The target is the TonB C-terminal domain-containing protein from Sphingobacterium spiritivorum.

Target sequence: MSIKHYFMKLKAYFLILILFAVVNSSFTQQSDSHPSFMKFKFSFLDNFKYPSELKDRGISTITLMLVKFNNDGTVKEIKFSDSALQQFVDEIHRVKDKIEFKYIYNDVTKIDKEARVVLIPIQIDVEKTGISGHLPQIMEADQQNLYNFSGKPVSGNYHIYPMLYILSVKLSR

Starting minibinder sequence: DEDDDDFFVRVTDDEDDDDDLDIVVQGRSKNGVRNAMEALAIIRNDDDPERWAELVASLDPSARALLLKLVQSVIAAEAQ

Folding the sequences together gives this model.
């Protein structure tokens, strides 16, 4: 163990003590209209790996995932808006059978039992430096394509699910 | 009593660079995740505990809880 590594352990312990001293100040938790959202997010992240080509190039993704459900709650169709890169879409399809989409179905049908079409906004930010606190901005072209499916603006009746936000950072030691 | 754990934090070594950690973070909101990660970055480059306390106090409770989990996860990863 180097002296540098030992010093960083001491710094981390002092940080934890400060955080414990502040933590009791106030937690407020409100009722959530999508109570299974965190379970869906965990199933997504346990299986989904952001494509290394996009990660290494520092390319972030913002898109709409459209999920259509059958009446029994199984997934009928998954589509993505035109802002999604093919590598992202391919990874979702690779793991789609392991992702627990039933959590989405359960949440939306509690609000509207006839709901069958859900839009899930997804944003994955990639930052290579990590230290600046500044994240790459979404490309203007991606913003223009965000609401288009095969060149046509999304329309019709759907439920908009909470945004799935993921931050991927490289942090120097 | 168990705390509700509404966060996902995964810290791994970067196989391409021994000096880097890959951190994947998910929480209740984009702003909470960003604020917690920014706080971690500032604290790692600043040795002043009074400034740390001010920064932590400026975070909402969700971001504070996420910051604690981030710090614990980074310590565990650096111990490997």
């Amino acid at each position: 163990m180097s002296i540098k590594h030992y010093f960083m352990k001491l710094k981390a312990y002092f940080l934890i003590l400060i955080l414990f001293a502040v933590v009791n100040s106030s937690f407020t938790q409100q009722s959530d209209s999508h109570p299974s959202f965190m379970k869906f997010k965990f199933s997504f992240l346990d299986n989904f790996k952001y494509p290394s080509e996009l990660k290494d190039r520092g390319i972030s993704t913002i898109t709409l995932m459209l999920v259509k459900f059958n009446n029994d709650g199984t997934v009928k169709e998954i589509k993505f808006s035109d802002s999604a890169l093919q590598q992202f879409v391919d990874e979702i399809h690779r793991v789609k059978d392991k992702i627990e989409f039933k959590y989405i179905y359960n949440d939306v049908t509690k609000i509207d039992k006839e709901a069958r079409v859900v839009l899930i906004p997804i944003q994955i930010d990639v930052e290579k430096t990590g230290i600046s606190g500044h994240l790459p901005q979404i490309m203007e072209a991606d913003q223009q394509n965000l609401y288009n499916f095969s060149g046509k603006p999304v329309s019709g009746n759907y439920h908009i699910y909470p945004m799935l936000y993921i931050l991927s950072v490289k942090l120097s030691r | 009593d168990e705390d509700d754990d509404d966060f996902f934090v995964r810290v791994t070594d970067d196989e391409d660079d021994d000096d880097d950690l890959d951190i994947v973070v998910q929480g209740r909101s984009k702003n909470g995740v960003r604020n917690a990660m920014e706080a971690l970055a500032i604290i790692r480059n600043d040795d002043d505990p009074e400034r740390w306390a001010e920064l932590v106090a400026s975070l909402d409770p969700s971001a504070r809880a996420l910051l604690l989990k981030l710090v614990q996860s980074v310590i565990a990863a650096e111990a490997q």

All structures and outcomes here were predicted by computation, and none has been tested in the laboratory.

## Design 1: position 56

The first swap put isoleucine in place of Val56, a residue in the binder's second helix that rested against the target's Leu19 and Val22. Predicted affinity was essentially unchanged, so the starting design remained the baseline, the best so far and the parent of the next design. Isoleucine kept both contacts and reached target Ile18, while binder Glu78 met target Met8. Valine probably covered this hydrophobic patch well enough already.

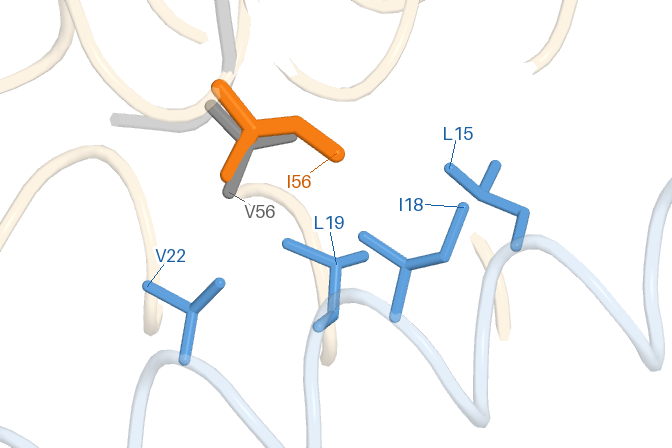
Isoleucine in place of binder Val56 near target Leu15, Ile18, Leu19 and Val22, with the old side chain gray, the new one orange and target residues blue. Each close-up shows one of several predicted models, with close polar atoms joined by dashes; only those that persist from model to model count as bonds in the text.

## Design 2: position 26

Serine went in place of Gln26, which lay in the binder's second strand against the target's Lys41 and Leu45. Predicted affinity increased greatly, and this design became the baseline.

Ser26 touched target Lys41 and Ile166 and formed hydrogen bonds to Lys41 and the backbone of Tyr165. It thus linked a target helix to the target strand with which the binder paired. A short side chain holds its hydroxyl close to the backbone, which probably suited this junction better than the long, flexible glutamine.

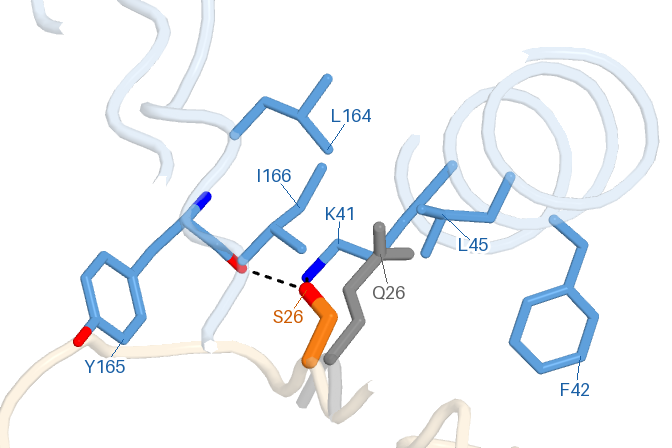
Serine in place of binder Gln26, with target Lys41, Phe42, Leu45, Leu164, Tyr165 and Ile166.

## Design 3: position 38

This design had serine in place of Glu38, a first-helix residue that only grazed the target's Ile131. Predicted affinity held steady, and the swap was not kept. Serine made no lasting target contact. Binder Arg28 also lost its salt bridge to target Asp32, and binder Met37 its contact with target Ile131, which suggested that these contacts contributed little.

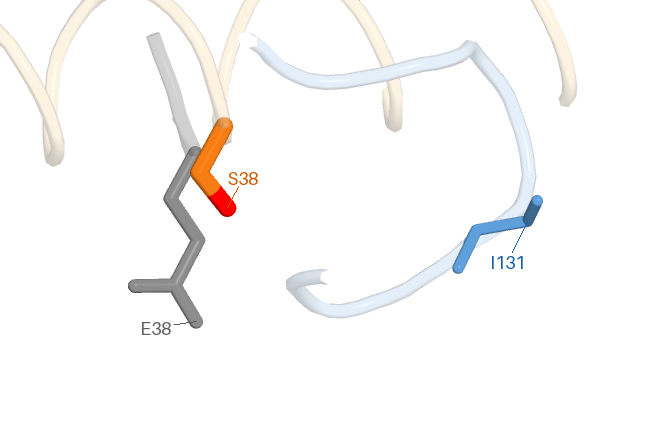
Serine in place of binder Glu38, with target Ile131.

## Design 4: positions 33 and 44

The binder's first helix received threonine in place of Val33 and valine in place of Arg44. Val33 had leaned on the target's Tyr165 and Leu167. Arg44 had touched target Met8 and Leu171 and hydrogen-bonded to the backbone of Ser172, while its own backbone bonded to Lys11. Predicted affinity increased, and both swaps entered the baseline.

Threonine, shaped much like valine, kept the same partners. Val44 retained the bond to target Lys11 and settled against Arg173. Binder Asp20 gained a hydrogen bond to target Ser172, although binder Asp13 and Leu21 lost hold of target Arg173, and the bridge from binder Arg28 to target Asp32 disappeared. Removing a positive charge near the target's Lys11 and Arg173 may have helped, but neither swap was tried alone.

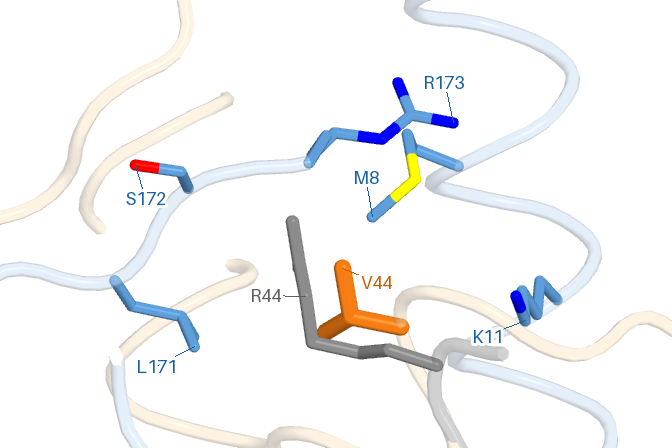
Valine in place of binder Arg44, with target Met8, Lys11, Leu171, Ser172 and Arg173.

## Design 5: position 25

Alanine was placed at Val25, in the binder's second strand, where valine met the target's Leu167 through both its side chain and a backbone hydrogen bond. Predicted affinity decreased sharply, and the baseline stood. The binder could not be placed reliably on the target. Alanine can make the same backbone bond, but it offers less hydrophobic surface and favors strands less than valine does, so it may have undermined the strand pairing.

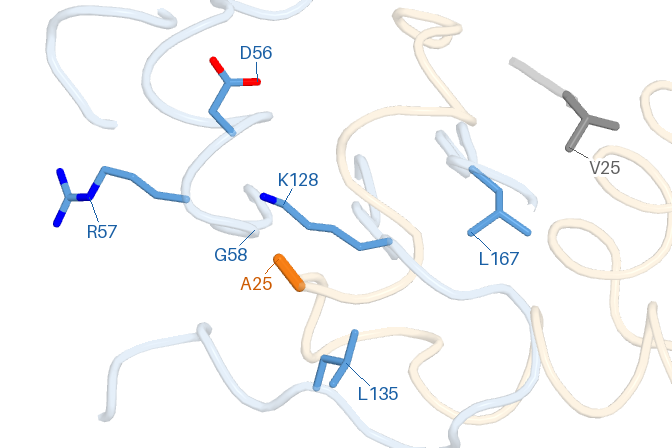
Alanine in place of binder Val25, overlaid on the baseline pose with target Asp56, Arg57, Gly58, Lys128, Leu135 and Leu167.

## Design 6: positions 8 and 15

Here the binder carried tyrosine in place of Phe8 and proline in place of Glu15. Phe8, in the first strand, sat against the target's Phe42 and Leu45, whereas Glu15 was a loop residue with no stable target partner. There was no appreciable change in predicted affinity, and neither swap was retained. Tyr8 preserved the ring contacts and added a hydrogen bond to target Asp46, while Pro15 stayed clear. An exposed hydrogen bond often gains little because it replaces bonds to water.

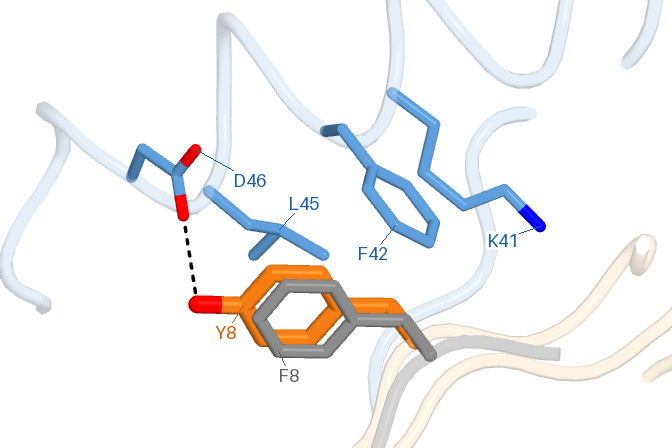
Tyrosine in place of binder Phe8, with target Lys41, Phe42, Leu45 and Asp46.

## Design 7: positions 7 and 45

The swaps were asparagine in place of Phe7 and valine in place of Asn45. Phe7, in a binder loop, brushed the target's Met38 and Phe42, and Asn45, in the first helix, brushed target Lys11, Ser172 and Arg173. A large decrease in predicted affinity followed, and both were discarded.

The binder shifted on the target, with Asn7 just reaching target Phe42 and Val45 just reaching target Ser172. Binder Arg34 lost its packing and hydrogen bond with target Tyr165, and the backbone of binder Ile43 let go of target Lys11. Either swap might have altered the binder's own shape, since neither original residue made much target contact.

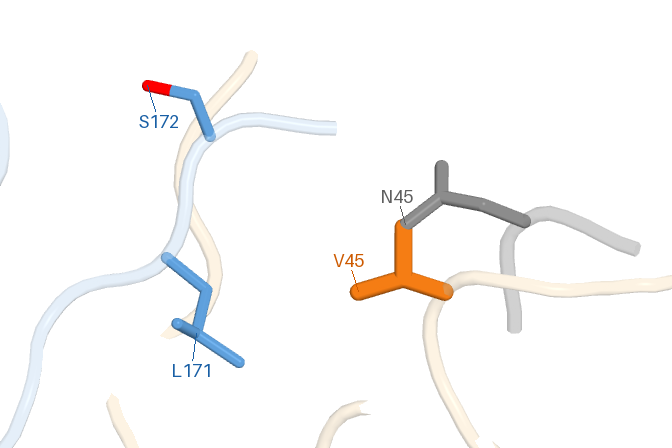
Valine in place of binder Asn45 near target Leu171 and Ser172, with the old binder overlaid on the new pose.

## Design 8: positions 7 and 38

Asparagine in place of Phe7 was next combined with serine in place of Glu38. In the baseline, Phe7 lightly touched the target's Met38 and Phe42, and Glu38 had no consistent target contact. Predicted affinity decreased steeply, leaving the baseline in place.

No dependable binding arrangement emerged. Ser38 had been harmless on an earlier baseline, and both designs containing Asn7 fared badly, so suspicion fell on the loss of Phe7. That swap was never isolated, however, and the ring's slight target contacts did not explain so large an effect.

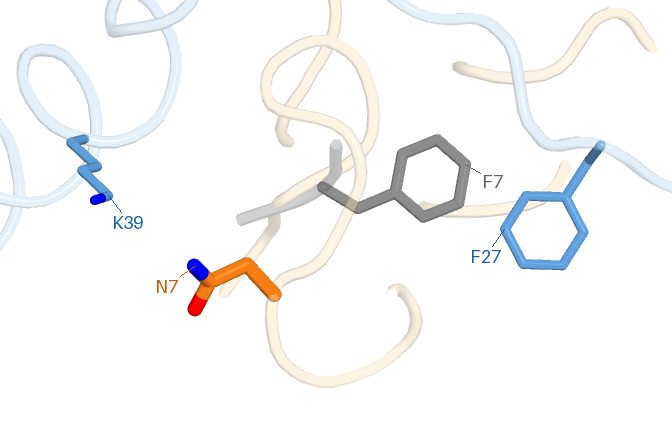
Asparagine in place of binder Phe7, overlaid on the baseline pose with target Phe27 and Lys39.

## Design 9: position 8

Tyrosine in place of Phe8, the ring lying on the target's Phe42 and Leu45, was now the only swap. Predicted affinity stayed about level, and the baseline kept phenylalanine. Tyr8 held both contacts and hydrogen-bonded to the backbone of target Leu45, while binder Ala65 lost contact with target Phe27. The two rings appeared to serve equally well.

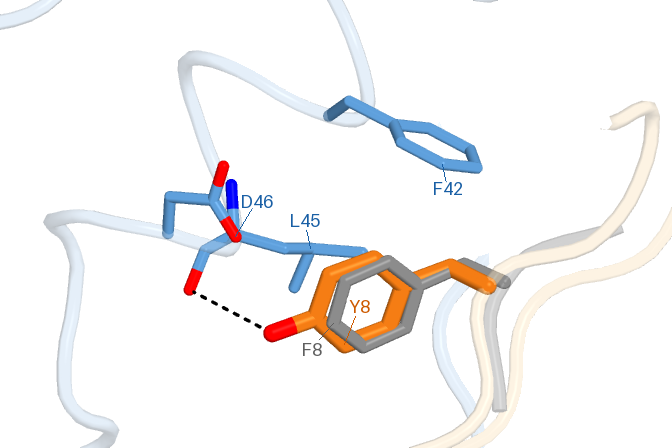
Tyrosine in place of binder Phe8, with target Phe42, Leu45 and Asp46.

## Design 10: position 5

Glycine was introduced in place of Asp5, in the binder's opening loop at the fringe of the target's Met38 and Phe42. The swap made little difference to predicted affinity and was set aside. Glycine skimmed the same residues, suggesting that the acidic side chain had done little for the interface.

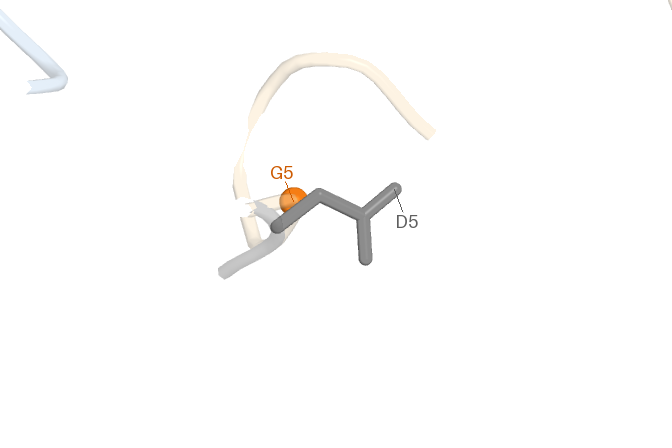
Glycine in place of binder Asp5, with no target residue near enough to show.

## Design 11: positions 3 and 25

This binder had arginine in place of both Asp3 and Val25. Asp3, in the opening loop, had no regular target contact, while Val25 paired with and pressed against the target's Leu167. Predicted affinity decreased markedly, and neither swap was carried forward.

The complex had no trustworthy predicted arrangement. Arg25 was the likelier cause, since it put a long, charged side chain at a hydrophobic site, although Arg3 could not be excluded. Together with the alanine result, this suggested that the position needed something close to valine in size and character.

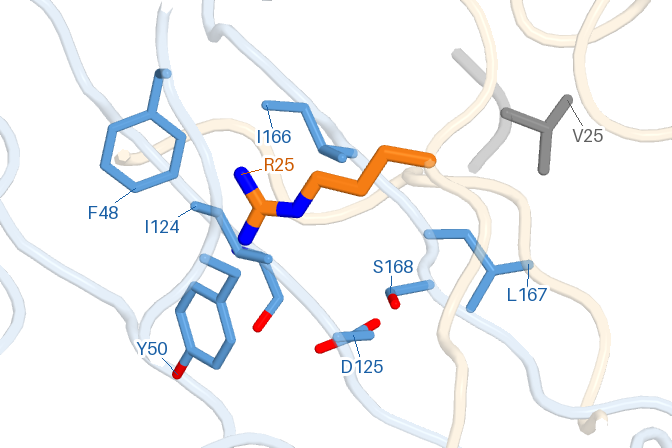
Arginine in place of binder Val25, overlaid on the baseline pose with target Phe48, Tyr50, Ile124, Asp125, Ile166, Leu167 and Ser168.

## Design 12: positions 3 and 8

Lysine in place of Asp3 accompanied tyrosine in place of Phe8. The aspartate had no steady partner on the target, and the phenylalanine contacted target Phe42 and Leu45. Predicted affinity scarcely moved, so the baseline was retained. Lys3 stayed free, while Tyr8 kept the packing and hydrogen-bonded to both target Asp46 and the Leu45 backbone. Binder Ala65 again left target Phe27. Extra polar contacts at this ring still brought no evident benefit.

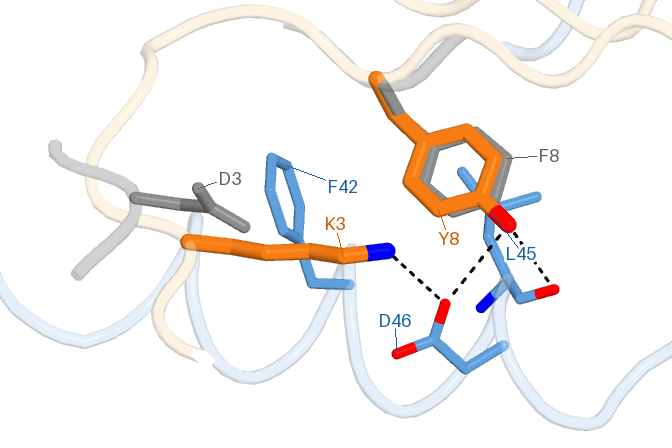
Tyrosine in place of binder Phe8 and lysine in place of Asp3, with target Phe42, Leu45 and Asp46.

## Design 13: positions 33 and 71

The swaps were methionine in place of Thr33 and tyrosine in place of Val71. Thr33 contacted the target's Tyr165 and Leu167, and Val71, in the binder's third helix, fitted against target Ala12, Leu15 and Ile16. Predicted affinity decreased, and both swaps were dropped.

Met33 kept only target Tyr165. Tyr71 exchanged target Ile16 for Lys11 and hydrogen-bonded to the backbone of Met8. Binder Arg34 lost its links to target Asp125 and Tyr165, bonding instead to the His134 backbone. New contacts from binder Leu21 to target Arg173 and from binder Lys30 to target Gln123 did not compensate. Either larger side chain may have disturbed a close fit.

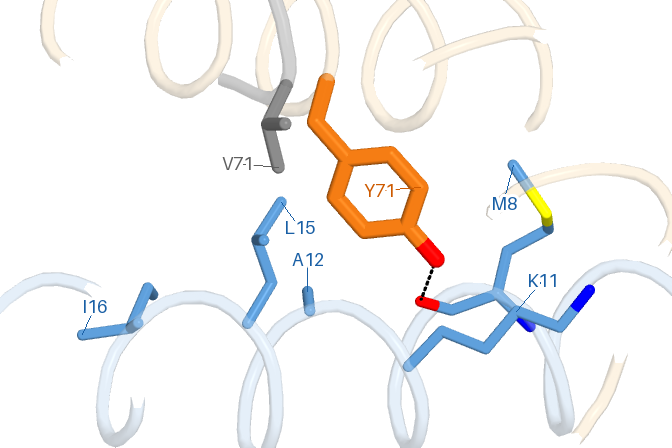
Tyrosine in place of binder Val71, with target Met8, Lys11, Ala12, Leu15 and Ile16.

## Design 14: positions 8 and 22

Tyrosine in place of Phe8 was paired with glutamate in place of Asp22. Phe8 lay on the target's Phe42 and Leu45, and Asp22, in the binder's second strand, formed a salt bridge with target Lys55. Predicted affinity remained much the same, as did the baseline. Tyr8 kept its packing and bonded to target Asp46, Glu22 maintained the bridge, and binder Ala65 lost target Phe27. Both swaps preserved the main chemistry of their sites, which probably explained the result.

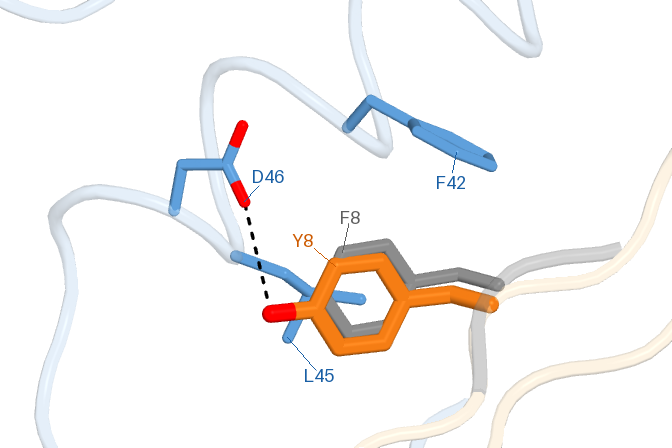
Tyrosine in place of binder Phe8, with target Phe42, Leu45 and Asp46.

## Design 15: position 22

Glutamate in place of Asp22, the binder's salt-bridge partner for target Lys55, was then tried alone. No real change in predicted affinity resulted, and aspartate stayed. Glu22 kept the bridge and also lay along the lysine. That flexible partner could presumably accommodate an acid of either length.

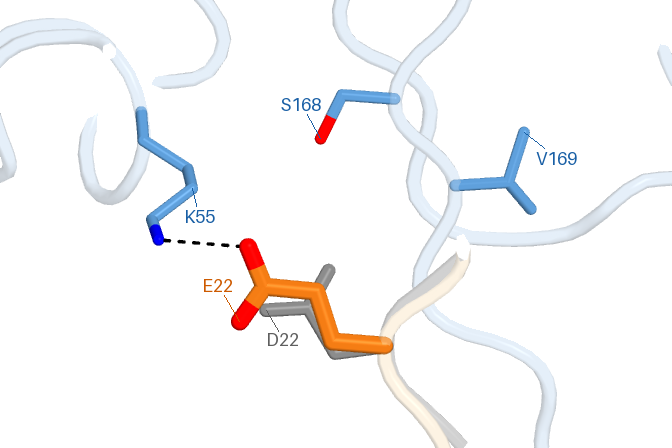
Glutamate in place of binder Asp22, with target Lys55, Ser168 and Val169.

## Design 16: positions 8 and 34

The binder received valine in place of Phe8 and tyrosine in place of Arg34. Phe8 covered the target's Phe42 and Leu45. Arg34, in the first helix, formed salt bridges with target Asp125 and Glu127, and both rested on and hydrogen-bonded to Tyr165. The pair decreased predicted affinity and was not adopted.

Val8 still touched both of its target partners and added Lys41, but Tyr34 contacted only target Leu167. Binder Asp6, Lys30 and Ala65 gained contacts with target Gln30, Gln123 and Val23, respectively. Losing the positive charge beside two target acids was a plausible cause, though the smaller side chain at position 8 may have contributed.

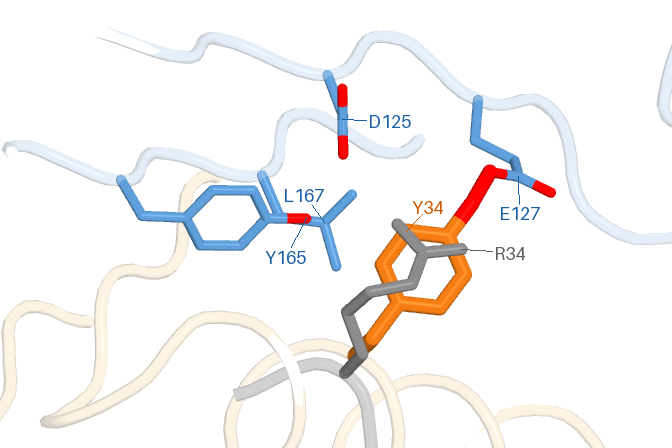
Tyrosine in place of binder Arg34, with target Asp125, Glu127, Tyr165 and Leu167.

## Design 17: position 3

Lysine in place of Asp3, a binder loop residue without a persistent target contact, was the sole swap. Predicted affinity was practically unaltered, and the baseline held. Lysine found no partner either, so charge at this position seemed unimportant.

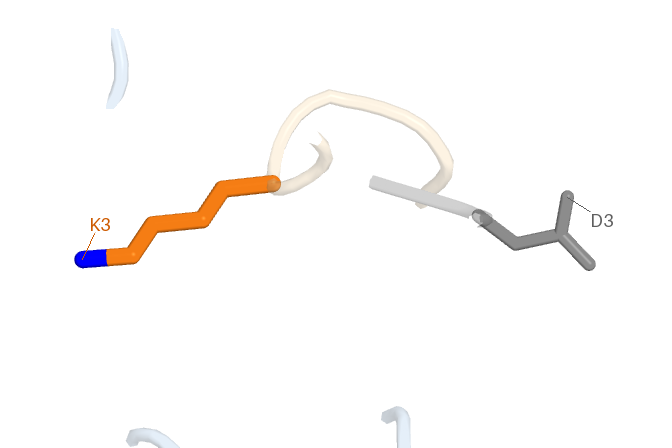
Lysine in place of binder Asp3, with the old binder overlaid on the new pose and no target residue near enough to show.

## What the predictions favored

The best was design 4, with serine in place of Gln26, threonine in place of Val33 and valine in place of Arg44. Its interface was modelled with confidence, and its predicted affinity was far higher than at the start.

Final minibinder sequence: DEDDDDFFVRVTDDEDDDDDLDIVVSGRSKNGTRNAMEALAIIVNDDDPERWAELVASLDPSARALLLKLVQSVIAAEAQ

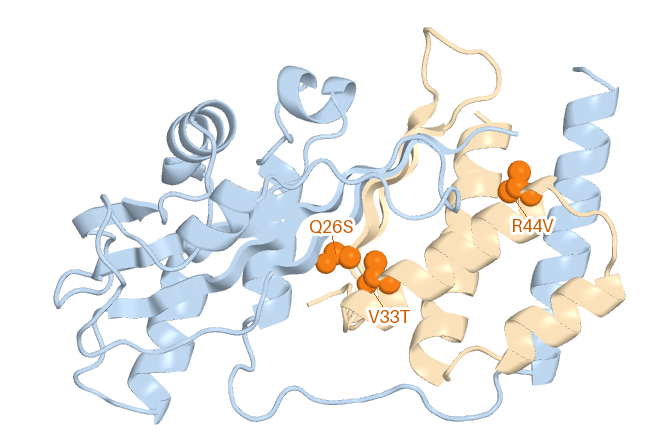
The final complex, with the target pale blue, the binder pale orange and the side chains that differ from the start as orange spheres.

The predictions favored a binder strand whose Leu21, Ile23 and Val25 paired with the target's Leu171, Val169 and Leu167. Valine suited position 25, and a small hydroxyl-bearing residue at 26, between target Lys41 and Tyr165, gave the largest gain. Compact residues at 33 and 44 were favored as a pair.

Around that strand, the preferred binder had arginine at 34 facing target Asp125 and Glu127, either acid at 22 facing target Lys55, and either phenylalanine or tyrosine at 8 on target Phe42 and Leu45. Hydrophobic side chains at binder positions 56, 67, 68, 71 and 75 covered the target's helical surface from Ala12 to Val22.

The predictions argued most directly against shrinking Val25. With less certainty, because those swaps came in pairs, they argued against a charge at 25, replacing Phe7 or Arg34, and enlarging positions 33 and 71 together. Swaps at loop positions 3, 5 and 15 offered no predicted gain, and neither did extra contacts at positions 8, 22 and 56.